# Exploring a minibinder interface on a Sphingobacterium protein

The surface this binder covers combines a helix, nearby strands and several loops, with aromatic side chains lying among polar ones. It belongs to a putative lumazine-binding protein from Sphingobacterium, and the sequence may be just one domain. All structures and effects on binding described here come from computer prediction, not laboratory measurement.

Target sequence: MNKIIATIATVFTLAFGLNASAAENANPLKKLDSKAIALTYLQTISTGNTLYNKYLYTSDFEYSNSVNNQTSNRSEYLAFLKANKGLVYNCKTTYEIMDQAGTTAVGKATMKFEKFTRIDYITMIQTQDGWKVSKVVTTYP

Starting binder, 93 residues: MQEKFNKLLNVLMDNGYPLAPRPPPGKSTWLFSPTFDLLVSMDEEKKEFSIDIYRLNSKEYFSTLIFSDETDPEEIAEKLEEEVERLEKELSQ

Predicted structure:
């Protein structure tokens, strides 16, 4: 039962800190599967950990917010994440895979705050440099 | 000061103002409500936090709330809610 709570998400982040400092151009996330990439995404946004952001996203990444149809490209989204470095969200997180077919995967990350819930639908693609996030759509049910 | 700012952001989110994932100007962060965009900023020289209130998805400015960075974050949230309610009544009339 606690597997949903297994905000286990936090576990996979097995502290790649040393890897980032040691491997200037190597992608420390290259061997992760799509689920691990999605959990890394969720950890980075919910804890303000910017260490892996340059490896997580495709160059044509697009973010959108369904409330206001706001869109952001990769550099804009990364600027937002940089501005919030170190901010740890006070929310409960869960993740579930929705589908994976070949080199495409879609997941649903839920962030439950005290008075609202944020859901990110995460589209991922497998590139020759590993799985990466190509699209995120946020909604507030 | 950054730690205090992060605490304020979390208190505002706890009070129902989601963080908007968009690039902010300077030392600031966007939040929103159903009616407003909220730009929450820190001024390290003045030791102040401010909240600029705009119409959602618009450049239409309404007001700015300014607080010392020593102000209780829950008090800031309470004052923000009061101003949001005031503006909503004006817009509905």
């Amino acid at each position: 039962m606690n597997k949903i709570i297994a905000t286990i998400a936090t576990v996979f982040t097995l502290a790649f800190g040393l890897n980032a400092s040691a491997a200037e151009n190597a992608n420390p996330l290259k061997k992760l599967d799509s689920k691990a990439i999605a959990l890394t995404y969720l950890q980075t946004i919910s804890t303000g950990n910017t260490l892996y952001n340059k490896y997580l996203y495709t160059s044509d990444f697009e973010y959108s917010n369904s409330v206001n149809n706001q869109t952001s490209n990769r550099s804009e989204y990364l600027a937002f994440l940089k501005a919030n470095k170190g901010l740890v969200y006070n929310c409960k997180t869960t993740y579930e895979i929705m589908d994976q077919a070949g080199t495409t995967a879609v997941g649903k990350a839920t962030m439950k705050f005290e008075k609202f819930t944020r859901i990110d639908y995460i589209t991922m693609i497998q590139t020759q440099d590993g799985w990466k996030v190509s699209k995120v759509v946020t909604t507030y049910p | 000061m950054q730690e205090k700012f992060n605490k304020l952001l979390n208190v505002l989110m706890d009070n129902g103002y989601p963080l908007a994932p968009r690039p902010p100007p300077g030392k600031s962060t966007w939040l929103f409500s159903p009616t407003f965009d909220l730009l929450v900023s820190m001024d390290e020289e003045k030791k102040e936090f401010s909240i600029d209130i705009y119409r959602l998805n618009s450049k239409e400015y309404f007001s700015t709330l300014i607080f010392s960075d020593e102000t209780d974050p829950e008090e800031i949230a309470e004052k923000l809610e009061e101003e949001v309610e005031r503006l909503e009544k004006e817009l509905s009339q």

The binder meets the target through its first helix, the following loop, a strand and a later loop. Each round alters the best design so far and is compared with it.

## The first helix and the following loop

Is L19S a neutral change for binding? No, it is predicted to be detrimental. The binder's loop residue Leu19 rests against the target's Phe80 and Tyr89, which serine only grazes. A small polar side chain probably leaves these rings poorly covered.

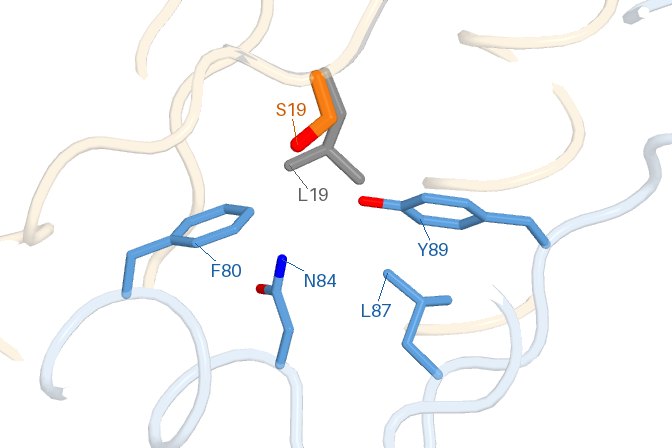
L19S near the target's Phe80, Asn84, Leu87 and Tyr89, with the old side chain gray, the new one orange and target residues blue. These views use one predicted model apiece and draw its polar contacts as dashes; some don't hold up in repeat predictions, and the text doesn't count them.

Is N10T+P18Y better, worse or the same? Far worse, by prediction. In the binder's helix, Asn10 hydrogen-bonds to the backbone of the target's Val88, and the shorter threonine loses that bond. In the loop, tyrosine meets the target's Phe116 and Tyr140, as proline did. The lost bond may matter, but the two changes cannot be separated here.

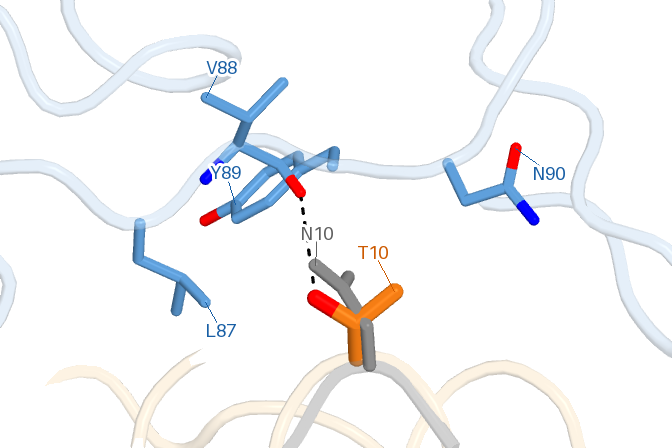
N10T beside the target's Leu87, Val88, Tyr89 and Asn90.

What would you expect from P18K+L19F? Expect much weaker binding. Lysine keeps proline's neighbors. Phenylalanine retains leucine's partners, reaches the target's Asn84 and Leu87, and gains a backbone hydrogen bond to its Tyr140. These added contacts do not explain the decline, and either change could be responsible.

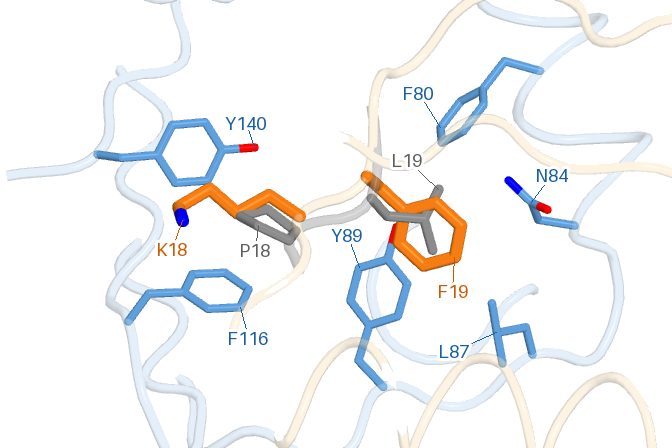
P18K+L19F among the target's Phe80, Asn84, Leu87, Tyr89, Phe116 and Tyr140.

## The strand and the later loop

Would F32K make the complex more or less stable? Less stable, in the model. The binder's Phe32, on its first strand, lies against the target's Tyr140. Lysine merely brushes that residue and the target's Asn65 and Asn68, suggesting that a flexible, charged chain is a poor substitute for the ring.

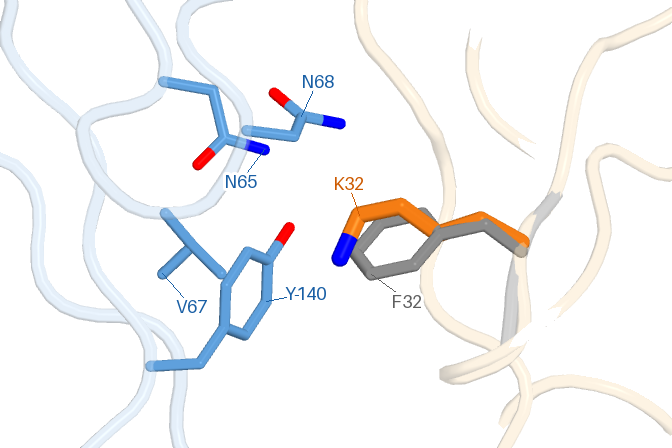
F32K near the target's Asn65, Val67, Asn68 and Tyr140.

Would F32L be worth keeping? No, predicted binding declines. Leucine still contacts the target's Tyr140, so hydrophobic contact alone seems insufficient. The flat shape of phenylalanine may fit better.

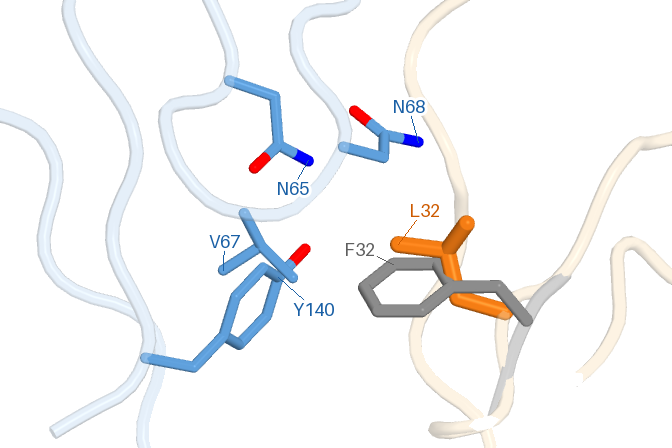
F32L near the target's Asn65, Val67, Asn68 and Tyr140.

Is N57D a neutral change? Yes, it is predicted to be roughly neutral. The binder's Asn57, in the later loop, sits against the target's Asn68, and aspartate makes only faint contact there. This peripheral position apparently tolerates a similarly sized acid, but with no gain, asparagine stays.

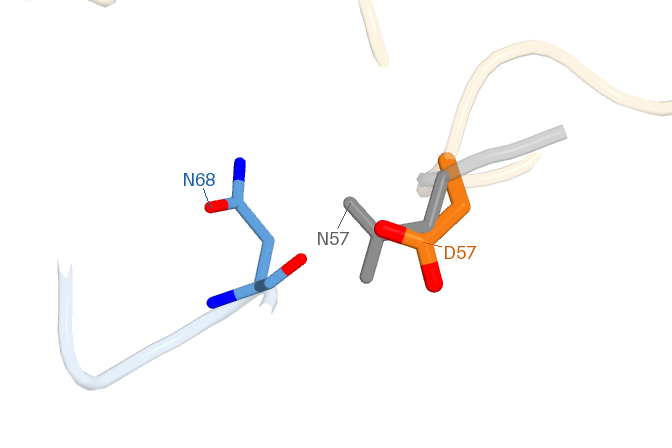
N57D beside the target's Asn68.

## Hydrophobic contacts of the helix and strand

How does N6H+M13W compare with the best design so far? It is predicted to be far worse. Both positions lie in the binder's helix. Histidine keeps asparagine's contact with the target's Leu87 and adds Gly86. Met13 nestles among the target's Tyr89, Phe113 and Phe116, and tryptophan keeps these while adding Leu87. Its rigid bulk may fit poorly, though histidine could share the blame.

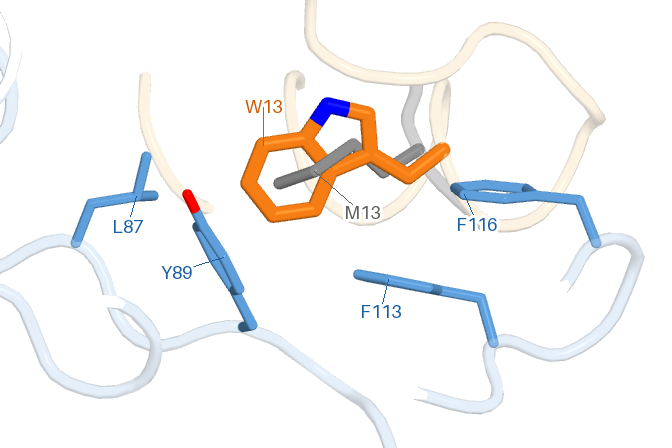
M13W among the target's Leu87, Tyr89, Phe113 and Phe116.

What should follow from P24E+F32M? Weaker binding is likely. The binder's loop residue Pro24 touches the target's Ala83, whereas glutamate finds no lasting partner. Methionine contacts the target's Val67, Asn68 and Tyr140. The binder's backbone also gains a hydrogen bond from Leu19 to the target's Tyr140 and loses one from Pro21 to Gln70. The loop may have shifted, but neither change is isolated.

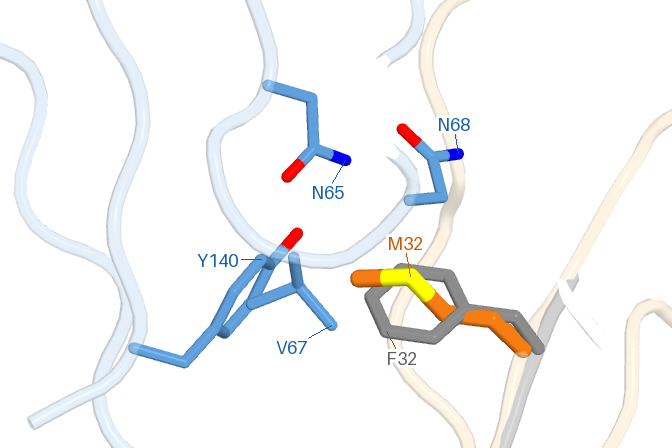
F32M near the target's Asn65, Val67, Asn68 and Tyr140.

With M13V+F32I, would the complex be more or less stable? Much less stable, as computed. Valine keeps the target's Phe113 and Phe116 but no longer reaches Tyr89. Isoleucine trades the target's Tyr140 for Asn68. Each smaller, branched side chain gives up an aromatic partner, and either loss could contribute.

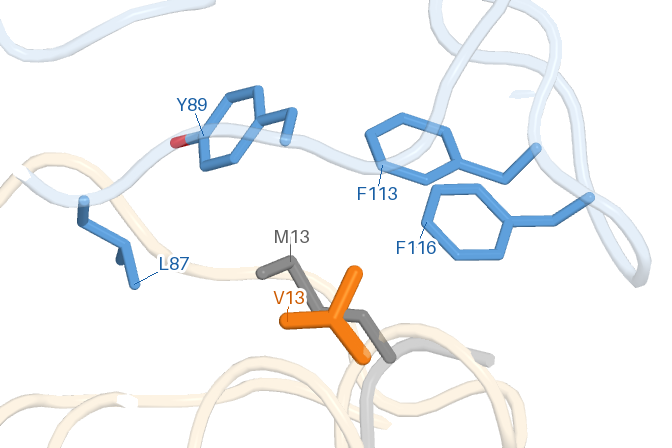
M13V among the target's Leu87, Tyr89, Phe113 and Phe116.

Is F32Y worth adopting? No, predicted binding falls sharply. Tyrosine stays against the target's Tyr140 and adds hydrogen bonds to it and to Asn65, so the contacts do not explain the result. Perhaps the hydroxyl costs more to accommodate and strip of water than those bonds repay.

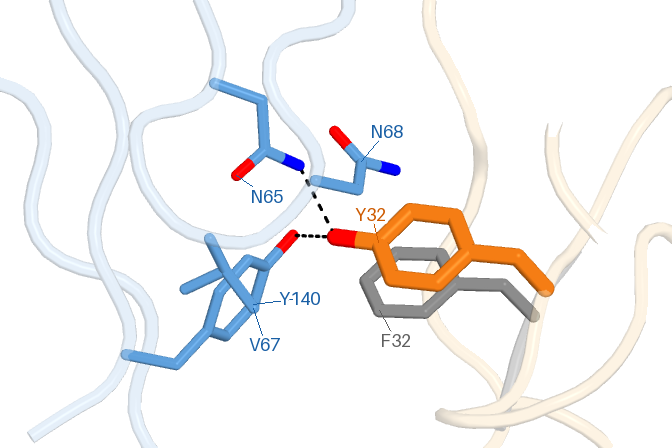
F32Y near the target's Asn65, Val67, Asn68 and Tyr140.

## Along the main contact loop

Does P21F leave binding unchanged? No, it is predicted to be strongly detrimental. The binder's Pro21 sits against the target's Tyr63, Tyr77 and Phe80, with a backbone hydrogen bond to Gln70. Phenylalanine preserves these and extends to the target's Ile45, Tyr89 and Arg118. The large ring may crowd the pocket, or bury the arginine's charge without offering it a partner.

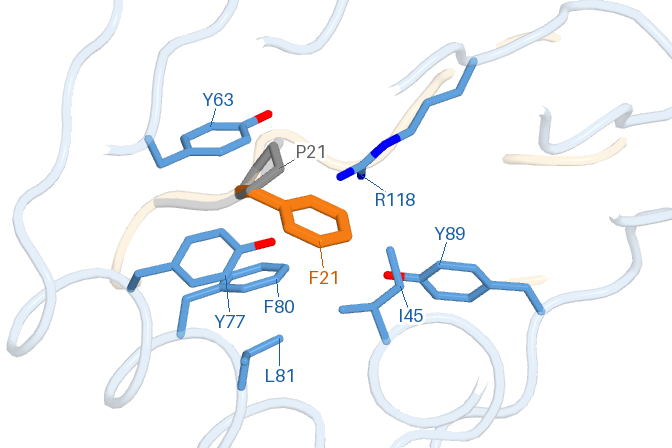
P21F among the target's Ile45, Tyr63, Tyr77, Phe80, Tyr89 and Arg118.

Is P18L better, worse or the same? Far worse in the prediction. Leucine keeps the target's Phe116 and Tyr140, but the binder's Met13 loses the target's Phe113, and the binder's Asp14 comes near the target's like-charged Glu114. Proline restricts the backbone and may hold the helix and loop in register, which would also fit the pairs containing tyrosine or lysine here.

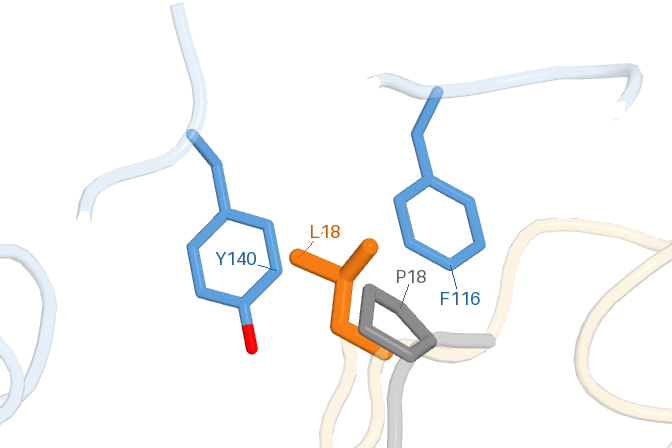
P18L beside the target's Phe116 and Tyr140.

What would you expect of L19M+R22E? Probably weaker binding. Methionine keeps leucine's partners, adding the target's Leu87 and a backbone hydrogen bond to Tyr140. The binder's Arg22 lies along the target's Gln70, while glutamate hydrogen-bonds to Asn68 instead. The binder's Pro21 loses both its bond to Gln70 and its contact with the target's Tyr77, so one or both changes may unseat the loop.

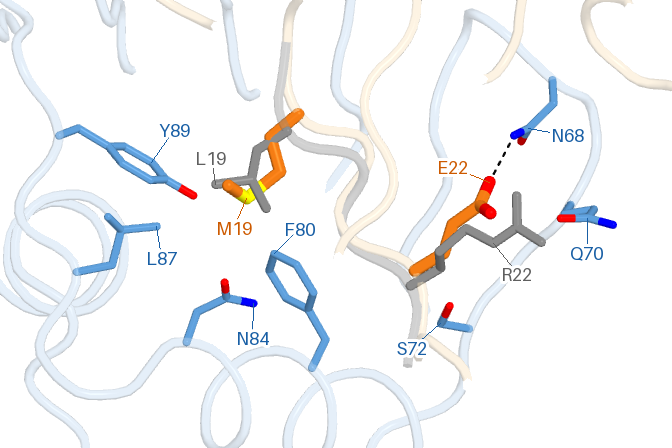
L19M+R22E near the target's Asn68, Gln70, Phe80, Leu87 and Tyr89.

Would R22N stabilize or destabilize the complex? It is predicted to destabilize it. Asparagine hydrogen-bonds to the target's Gln70, but the bond from the binder's Pro21 backbone to that residue disappears, as it did in the pair with glutamate. Arginine's long side chain may help hold the neighboring backbone in place.

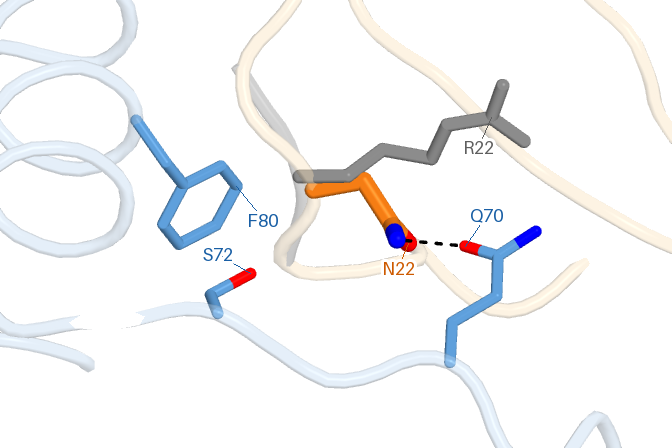
R22N near the target's Gln70, Ser72 and Phe80.

Would P21D be worth keeping? Yes, predicted binding improves, and this becomes the best design so far. Aspartate retains proline's aromatic neighbors and the backbone bond to the target's Gln70. It adds a hydrogen bond to the target's Tyr77 and a salt bridge with Arg118. Despite its aromatic lining, the pocket seems to favor a small acid that satisfies its polar groups, something neither proline nor phenylalanine offers.

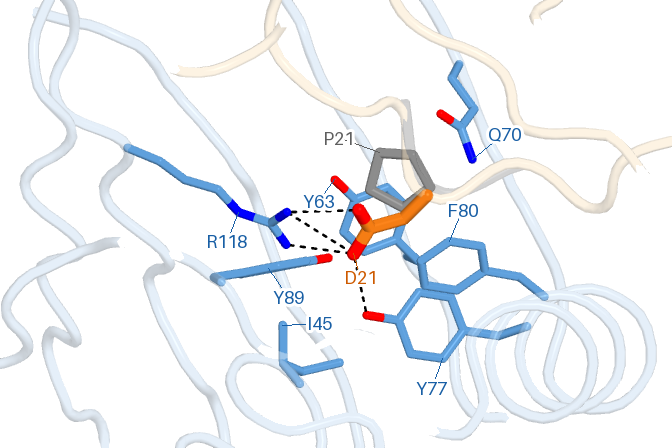
P21D among the target's Tyr63, Gln70, Tyr77, Phe80 and Arg118.

Is L19I+A20S neutral when added to P21D? No, it is predicted to be beneficial, and both changes are carried forward. In the P21D design, the binder's Leu19 rests on the target's Phe80, while isoleucine reaches Tyr89 as well. Alanine only skims the target, but serine hydrogen-bonds to its Asn68. The binder's Met13 also regains the target's Phe116. Closer packing and the new bond could both help, and their shares are unknown.

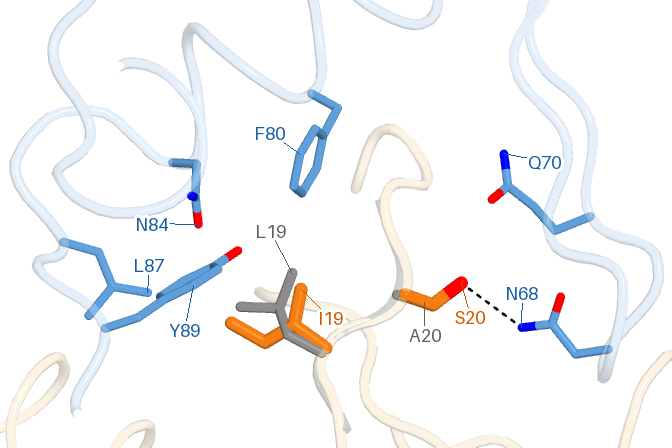
L19I+A20S near the target's Asn68, Gln70, Phe80 and Tyr89.

Is N10M+P23G better, worse or the same? Far worse, as modelled, so it is set aside. Methionine touches the target's Leu87 but forfeits asparagine's hydrogen bonds to the Val88 backbone and Asn90. Glycine loses proline's contact with the target's Glu76 and probably loosens the loop. The binder's Met13, Ile19 and Asp21 also lose contacts, suggesting a broad disturbance that cannot be assigned to either change alone.

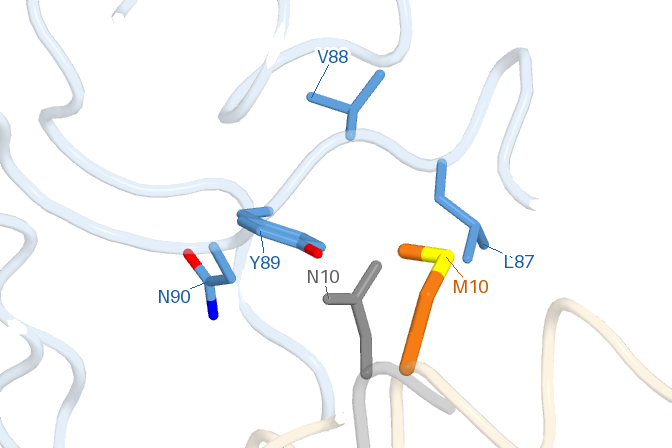
N10M beside the target's Leu87, Val88, Tyr89 and Asn90.

## What this surface asks of a binder

The best design overall carries L19I+A20S+P21D. It is predicted to bind far better than the start, with a confidently modelled interface.

Final binder: MQEKFNKLLNVLMDNGYPISDRPPPGKSTWLFSPTFDLLVSMDEEKKEFSIDIYRLNSKEYFSTLIFSDETDPEEIAEKLEEEVERLEKELSQ

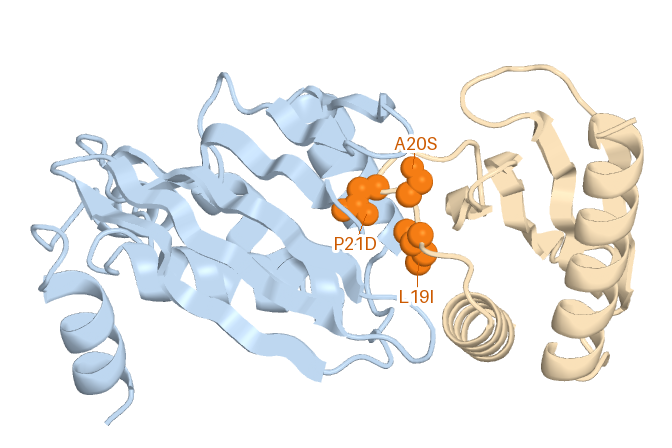
The final complex, with the target pale blue, the binder pale orange and side chains that differ from the start as orange spheres.

The predictions favor a small acid at binder position 21, paired with the target's Arg118 and Tyr77. Beside it, they favor isoleucine at 19 against the target's Phe80 and Tyr89, together with serine at 20 bonding to Asn68.

They also favor keeping the binder's Pro18 against the target's Phe116 and Tyr140, Arg22 along Gln70, and Phe32 against Tyr140. The binder's Asn10, Met13, Pro23 and Pro24 look worth retaining for hydrogen bonding, aromatic packing and loop shape, although they were only changed in pairs. Position 57 accepts asparagine or aspartate.

The predictions argue against a small polar residue at binder position 19, a bulky ring at 21, and even a close relative of phenylalanine at 32. Added contacts often accompany weaker predicted binding here, so side chains should match the shape and charge of their site while preserving the loop's backbone bond to the target's Gln70.